# Shaping a minibinder against subtilase cytotoxin subunit B

An arginine stands out at the site considered here on subunit B of the Salmonella subtilase cytotoxin. Its long, positively charged side chain projects from a helix, among mostly aliphatic and aromatic neighbors. We follow a 65-residue minibinder as mutations are tried, each variant being built on the best design so far, the current lead. All structures and binding outcomes here come from computation, and none is measured.

Target sequence: MKKITSVCALLSLISSFNASAEWTGDYENISYFSHEVISEFHVGQIDGGAYFCIKAVKADGSSSTPLIACSVSNKSVWAPSFKVLLEQARYFYVTEQSVRIYYDHNVWTNQPFVNTFSTNALVGLSSCSSAATDCFGPGKPKSESKRDVEQ

Starting binder: MKKSFRELSIEERLEIMDVVIDFFLTGELSADERRILKRIRAEHGMDFRFEKKDGKYYASFESAQ

A model of the two together, with the target as the first chain:
Amino acid sequence: MKKITSVCALLSLISSFNASAEWTGDYENISYFSHEVISEFHVGQIDGGAYFCIKAVKADGSSSTPLIACSVSNKSVWAPSFKVLLEQARYFYVTEQSVRIYYDHNVWTNQPFVNTFSTNALVGLSSCSSAATDCFGPGKPKSESKRDVEQ
Amino acid sequence: MKKSFRELSIEERLEIMDVVIDFFLTGELSADERRILKRIRAEHGMDFRFEKKDGKYYASFESAQ
Repeated sequence: MKKITSVCALLSLISSFNASAEWTGDYENISYFSHEVISEFHVGQIDGGAYFCIKAVKADGSSSTPLIACSVSNKSVWAPSFKVLLEQARYFYVTEQSVRIYYDHNVWTNQPFVNTFSTNALVGLSSCSSAATDCFGPGKPKSESKRDVEQ
Repeated sequence: MKKSFRELSIEERLEIMDVVIDFFLTGELSADERRILKRIRAEHGMDFRFEKKDGKYYASFESAQ
């Protein structure tokens, strides 16, 4: 029995895995942390193109592993957003305000880039009110989880 | 006395970041950008260094202690 015919039908059912419309609100494929502060900002170049990376920590000062995410002007499907994200990220770095950070994981593979920063692509930012229980932006229904649950 | 980056006004911080970003995007500092850096250095003692070597760009600024 050749499993290929049945697997072909199954493969069409996992088309959602291939994200046919790349959107930061695709919470099944895009992760986010709310109420972060961009504590570090880096701009550089790789393979003839500009990039930047942010490092973020919890706005309430609690201990956690910092989130590191990068935007690269000439790599991945996210490249067209580079300039907008650069302008947003530098502003939020300067103001030290609370933000939500959307990222796509396992995007970067180059070494030593990944070891220096991460595999995460920065794909979106939202501002957060310090008084709000949540940040503006798309995400999973907020019925039970806090920032410590990756969304 | 010299000031750290975080002791600058929001406007001054944005001016510096825009200069740094533009330098990394273009490899150059415009006359207006050089004037901004000169003013901030004169007012606050912040040290800026921008270099282009072998097709690579380097930029740093140091806060006062």

The arginine is target R90. Target F82, L86, Y93, V94 and T95 are also helical, E96 lies in a loop, and F41, V43, G44, Q45, A50 and Y51 belong to strands. Mutations always refer to the binder.

## 1. Y57F

Y57F removes a hydroxyl from the binder's second strand. The starting design has no reliable placement on the target, so Y57 has no assignable contacts. The variant is predicted to bind about as well as the start and is not kept. Its placement is just as uncertain, leaving no contacts to interpret.

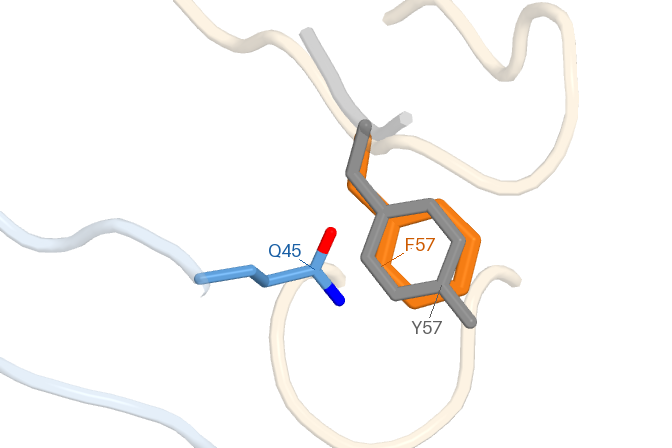
Y57F near target Q45, with the old side chain in gray, the new one in orange and target residues in blue. Dashes in these pictures mark polar contacts in a single prediction; the description keeps to bonds found in a majority of the models.

## 2. R6W, F23Y and F24T

R6W changes a binder loop, while F23Y and F24T change the first helix. None of the old residues has a known partner. When these mutations are modeled, the complex is greatly stabilized, and the variant becomes the current lead.

The first helix now lies along the site. W6 rests against target Y93, V94 and E96, T24 meets target V43, and Y23 makes no consistent contact. A broad indole ring and a smaller side chain at 24 may both help the binder seat itself, but their contributions cannot be separated.

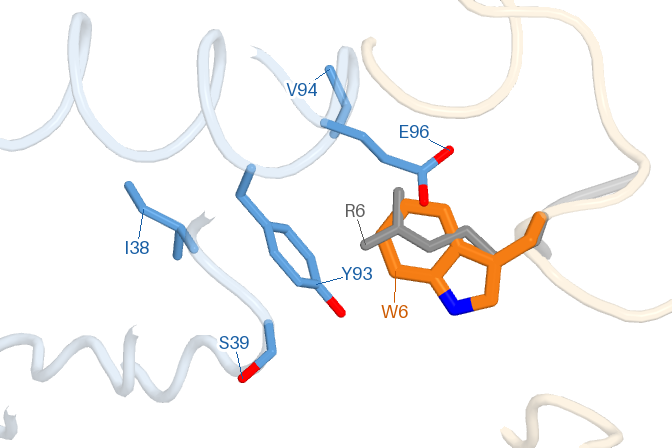
R6W with target I38, S39, Y93, V94 and E96.

## 3. D18T and V20Y

Both mutations are in the first helix, where D18 forms a salt bridge with target R90 and V20 has no regular partner. This mutant should bind about as avidly as the lead, which stays.

T18 hydrogen-bonds to target R90, while Y20 lies against target F41 and V43 and hydrogen-bonds to the V43 backbone. Binder M17 gains contact with target R90, but binder L14 loses it, and W6 loses target V94. The gains and losses may cancel.

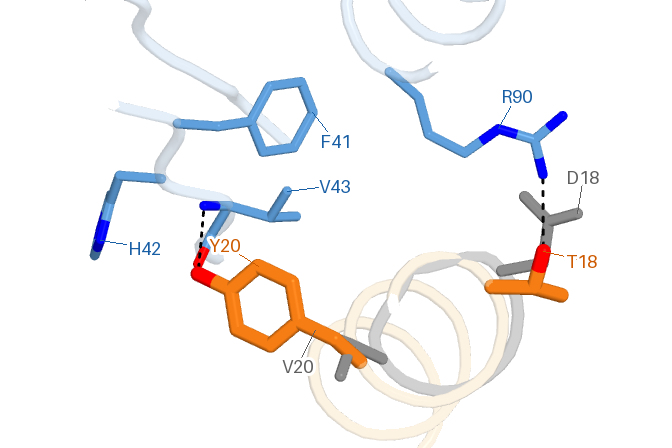
D18T and V20Y with target F41, H42, V43 and R90.

## 4. I21F

I21F enlarges a first-helix residue that nestles against target F41, L86 and R90. The predicted interaction loses much of its strength, and the mutation is dropped. The binder no longer docks convincingly, suggesting that the rigid ring fits this space poorly compared with isoleucine.

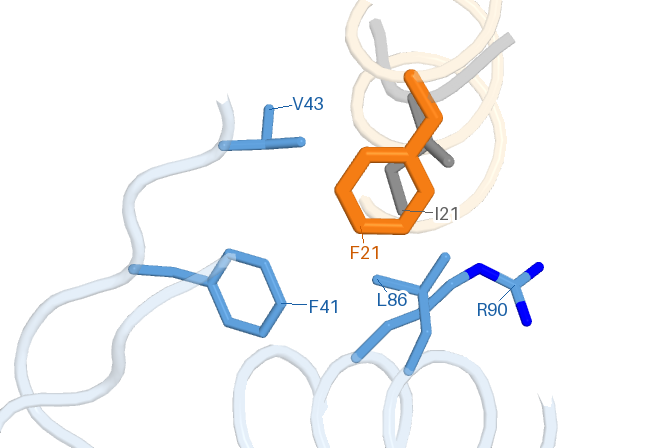
I21F with target F41, V43, L86 and R90.

## 5. F5Y, I10N and R13G

Binder F5, in a loop, touches target V94, and helical I10 touches target T95. Binder R13 lies against target V94, hydrogen-bonds to its backbone and forms a salt bridge with target E96. The variant is predicted to be a far weaker binder than the lead.

No dependable pose remains. Glycine removes the arginine's interactions and favors helix fraying, while the other mutations add polarity at nonpolar contacts. Any of these could contribute.

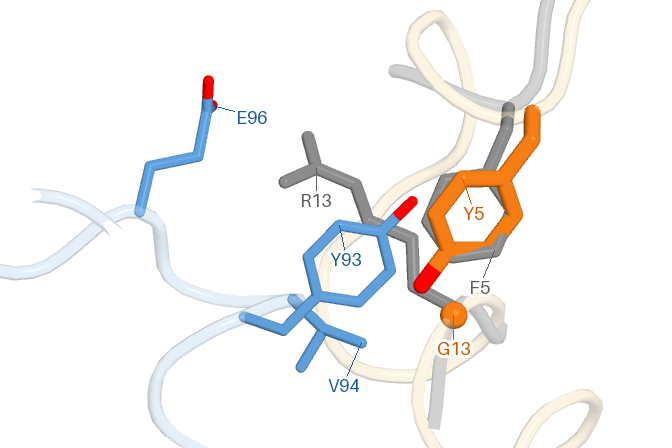
F5Y and R13G, laid onto the lead's pose, with target Y93, V94 and E96.

## 6. R13Q, L14P and K56R

Binder R13 engages target V94 and E96, and its helical neighbor L14 contacts target R90, Y91 and V94. K56, in the second strand, has no steady partner. Modeling these mutations strongly destabilizes the complex.

The binder's position becomes uncertain. Glutamine cannot form a salt bridge, and proline lacks the amide hydrogen a helix needs, so either is a plausible cause.

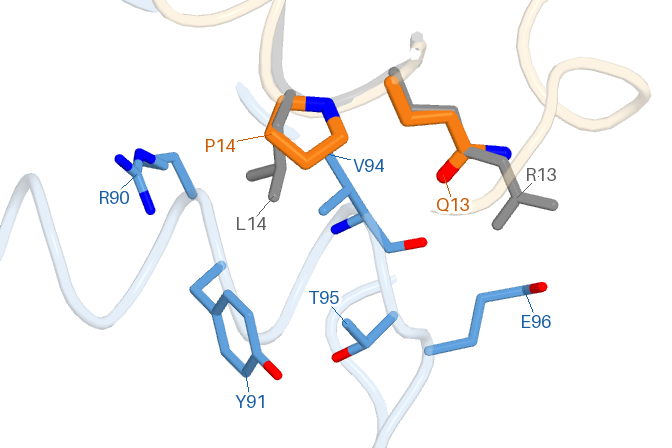
R13Q and L14P, laid onto the lead's pose, with target R90, Y91, V94, T95 and E96.

## 7. W6L, M17V and L25V

All three mutations shrink nonpolar side chains. Binder W6 touches target Y93, V94 and E96; in the first helix, M17 touches target F41, Y93 and V94, and L25 touches target A50. The mutant should bind less avidly than the lead.

L6 retains only target E96, and V25 merely grazes target Q45 and A50. V17 keeps methionine's partners and adds target R90, against which binder D18 now also packs. Reduced coverage at 6 and 25 is a reasonable, though unisolated, explanation.

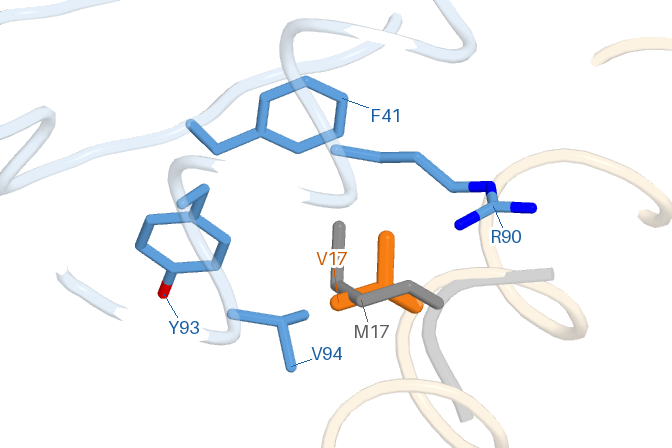
M17V with target F41, R90, Y93 and V94.

## 8. F5Y and T24Y

F5Y adds a hydroxyl to the ring beside target V94, and T24Y places a ring where threonine meets target V43. The modeled interaction loses considerable strength against the lead.

There is no trustworthy pose. Crowding at 24 would fit with the unplaced starting design, which also has a ring there. However, F5Y appears in variant 5 too and could be responsible.

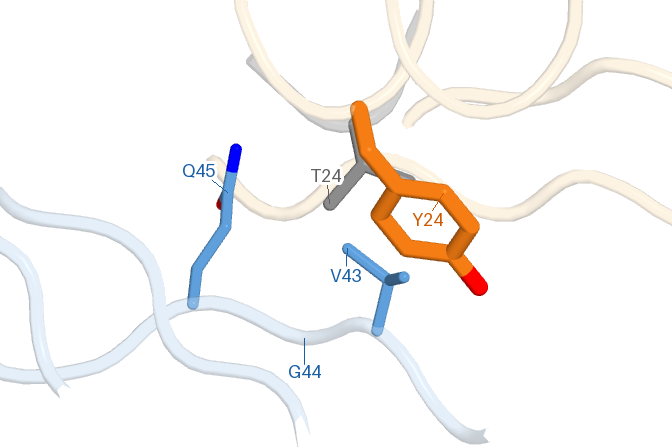
T24Y with target V43, G44 and Q45.

## 9. R13I and L14W

R13I makes the partner of target V94 and E96 nonpolar, while L14W enlarges the residue against target R90, Y91 and V94. This variant is expected to be a much weaker binder.

It finds no settled position. Isoleucine's side chain offers neither a hydrogen bond nor a charge, and tryptophan may be too bulky between the two helices.

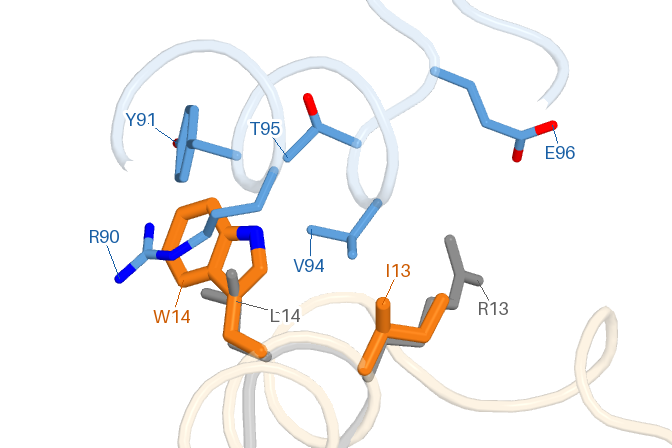
R13I and L14W, laid onto the lead's pose, with target R90, Y91, V94, T95 and E96.

## 10. M17W and I21D

These positions are a helical turn apart. Binder M17 touches target F41, Y93 and V94, and I21 touches target F41, L86 and R90. With both mutations modeled, the complex is severely destabilized.

The docking is no longer reliable. Although aspartate might pair with target R90, burying its charge beside nonpolar residues is probably costly, and W17 may add crowding.

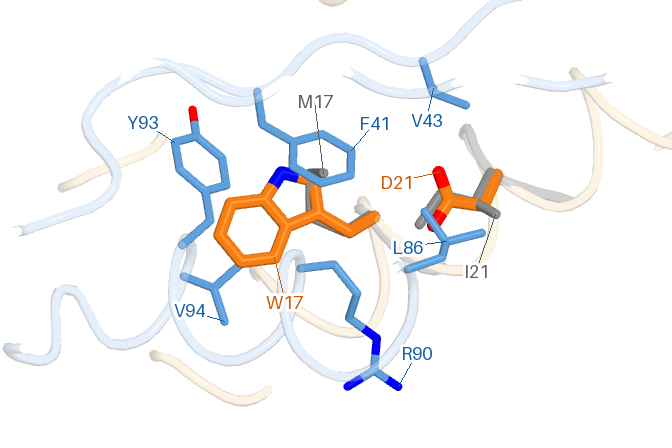
M17W and I21D, laid onto the lead's pose, with target F41, V43, L86, R90, Y93 and V94.

## 11. K56E and Y57R

In the binder's second strand, K56 has no consistent contact and Y57 only brushes target Q45. The mutant should bind much as the lead does, and the lead is retained.

E56 now skims target Q45, and R57 hydrogen-bonds to it. An exposed hydrogen bond competes with water, which may explain why this one brings no evident benefit.

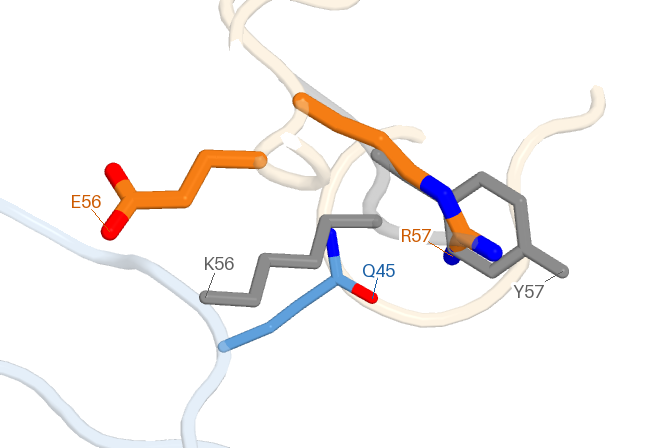
K56E and Y57R with target Q45.

## 12. R13N and T24H

R13N shortens and neutralizes the partner of target V94 and E96, and T24H introduces a ring beside target V43. The predicted interaction is far weaker than the lead's.

No pose can be trusted. Asparagine probably cannot reach arginine's partners, and histidine may crowd the target strand. Each change echoes earlier losses, but neither is tested alone.

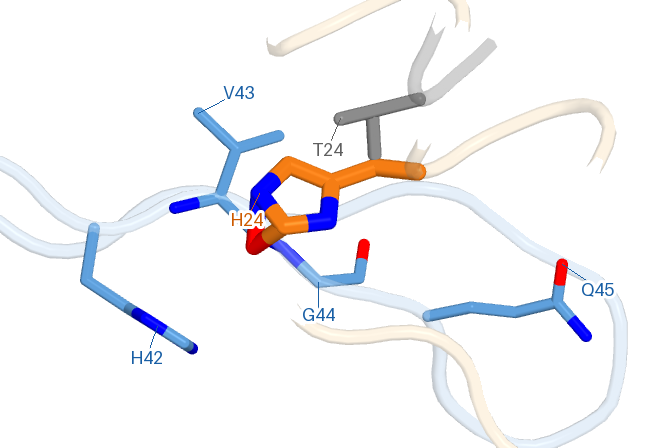
T24H with target H42, V43, G44 and Q45.

## 13. L14E, M17L and Y57M

Binder L14 contacts target R90, Y91 and V94, M17 contacts target F41, Y93 and V94, and Y57 grazes target Q45. The variant is predicted to be a far weaker binder.

E14 forms a salt bridge with target R90 and keeps V94 but loses Y91. L17 keeps methionine's partners and adds target R90, M57 still grazes target Q45, and W6 loses target V94. Perhaps the new ion pair cannot repay the cost of stripping water from a carboxylate in leucine's place.

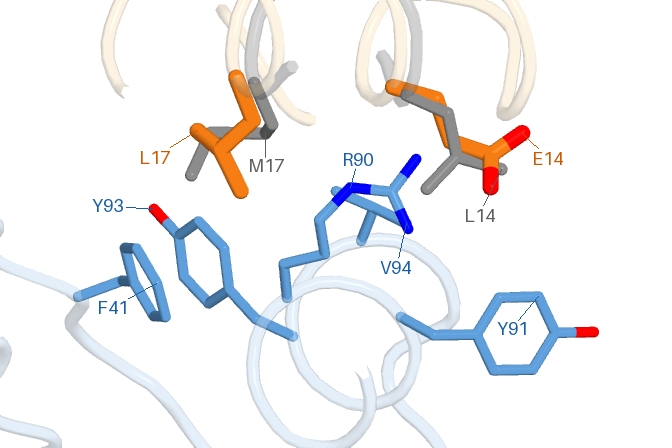
L14E and M17L with target F41, R90, Y91, Y93 and V94.

## 14. L14V and K56H

L14V shortens the side chain against target R90, Y91 and V94, while K56H changes a strand residue without a regular partner. When they are modeled, the complex is destabilized.

V14 reaches only target Y91, and H56 has a marginal contact with target Q45. The lost packing at 14 is the likelier cause, and valine also favors helices less than leucine does.

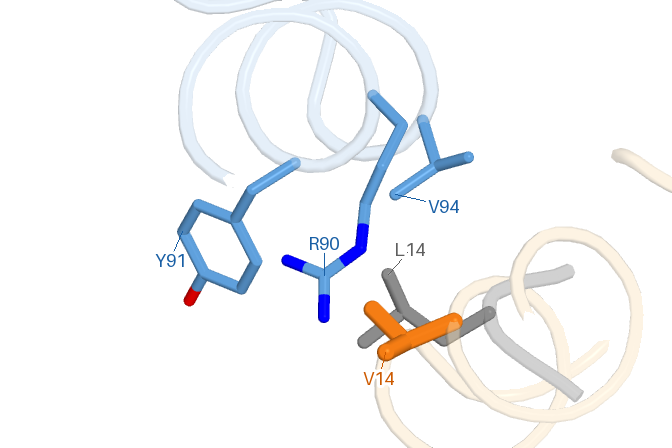
L14V with target R90, Y91 and V94.

## 15. I21V

I21V removes one methylene from the residue against target F41, L86 and R90. The mutant should bind far less avidly than the lead. Even this small trim leaves the binder without a credible pose. Since the larger phenylalanine also fares badly, the position seems to demand a particular shape as well as hydrophobicity.

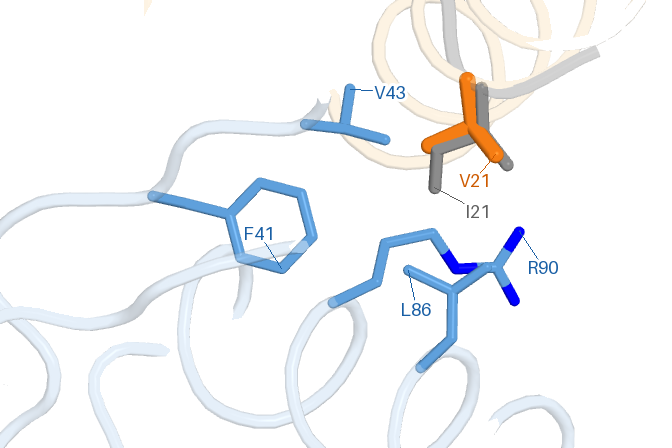
I21V with target F41, V43, L86 and R90.

## 16. L25F and M46I

Binder L25, in the first helix, touches target A50, while M46, in a loop, has no lasting target contact. The modeled interaction gains strength, and this variant becomes the current lead.

F25 keeps target A50 and reaches F82 and L86, and binder I10 gains target V94. I46 still has no steady partner. The ring probably helps by covering more nonpolar surface, although an indirect effect of M46I cannot be excluded.

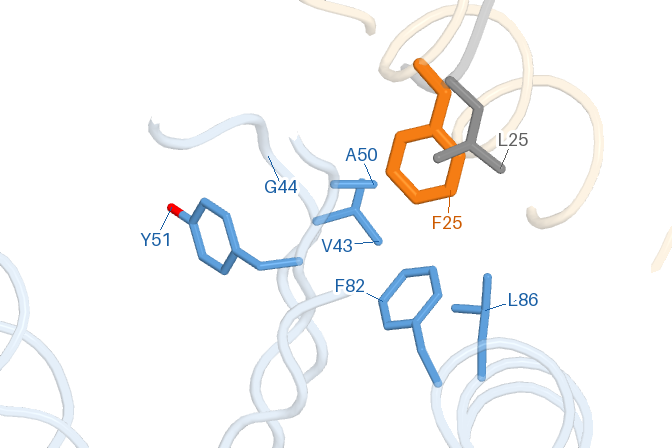
L25F with target V43, G44, A50, Y51, F82 and L86.

## 17. M17I

In the new lead, binder M17 contacts target F41 and Y93. The M17I variant is predicted to be a stronger binder and is carried forward.

I17 keeps both partners and adds target V94. The gain belongs to this mutation alone, perhaps because compact, branched isoleucine fills the space with less flexibility to surrender. Valine and leucine also reach V94, but their companion mutations obscure their merits.

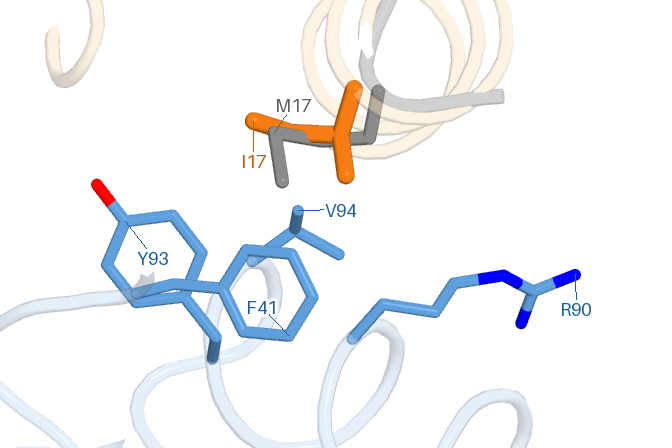
M17I with target F41, R90, Y93 and V94.

## 18. V20A

V20A trims a first-helix residue that only lightly touches target V43. When it is modeled, the complex is destabilized, so valine stays. A20 has no consistent target contact. Valine may shelter the edge of the interface, but so faint a contact does not fully explain the loss.

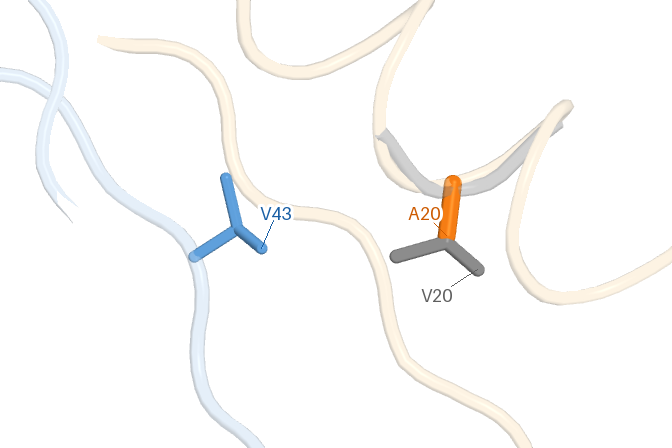
V20A with target V43.

## 19. I21F

I21F returns, now alongside I17, F25 and I46. Binder I21 still sits against target F41, L86 and R90. The mutant should bind far less avidly than the lead.

This time there is a pose to inspect. F21 keeps isoleucine's partners and adds target V43, and the backbone of binder T24 hydrogen-bonds to target Q45. However, L14 loses target R90, and I17 loses target F41 and V94. The ring appears to gain its contacts by unseating its neighbors.

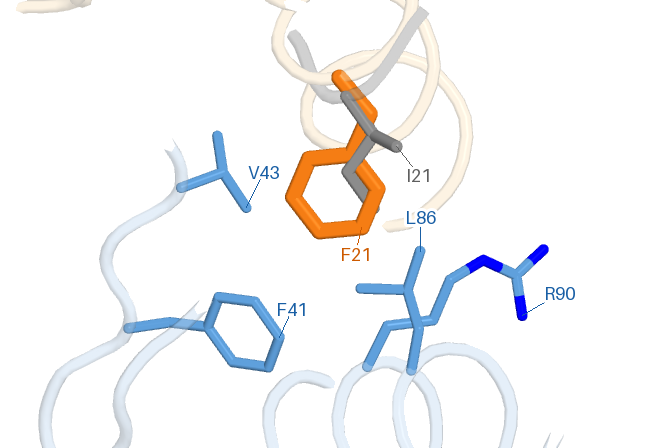
I21F with target F41, V43, L86 and R90.

## What this target wants

The best design overall is variant 17, which carries R6W, M17I, F23Y, F24T, L25F and M46I. It has a confidently modeled interface and is predicted to bind far better than the start.

Final binder: MKKSFWELSIEERLEIIDVVIDYTFTGELSADERRILKRIRAEHGIDFRFEKKDGKYYASFESAQ

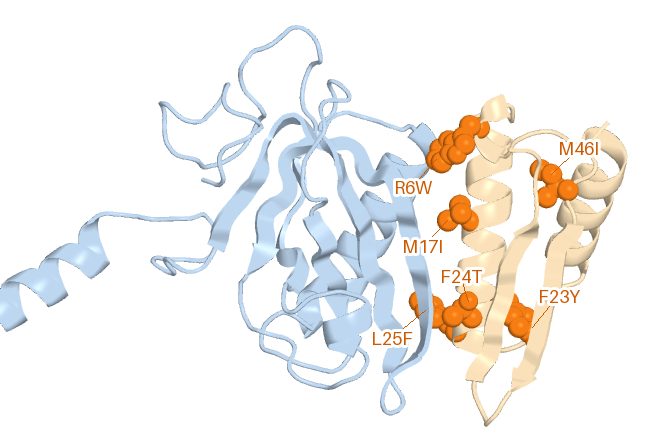
The whole final complex, with the target in pale blue, the binder in pale orange and side chains that differ from the start as orange spheres.

The predictions favor a helix with a closely fitted nonpolar face. Binder I21, against target F41, L86 and R90, has the clearest requirement, since both larger and smaller replacements are very costly. Isoleucine also suits position 17, against target F41, Y93 and V94, and leucine suits 14, against target R90 and V94. V20 is preferable to alanine.

Aromatic rings are favored at the ends of this face, although the evidence comes from combined mutations. Binder F5 and W6 cover target Y93, with I10 nearby on target V94 and T95. At the other end, F25 reaches target A50, F82 and L86, while the small T24 fits against target V43 and G44.

Polar contacts flank this core. Binder R13 pairs with target E96 and the V94 backbone, and every variant replacing it fares badly, though always with other mutations. D18 pairs with target R90 but appears more negotiable. So does position 57, where the backbone hydrogen-bonds to target Q45.

The predictions argue against resizing I21 and, less directly, against acidic residues at 14 or 21, rings at 24, tryptophan at 14 or 17, and proline or glycine in the contact helix. They favor added contacts that leave the neighboring side chains seated.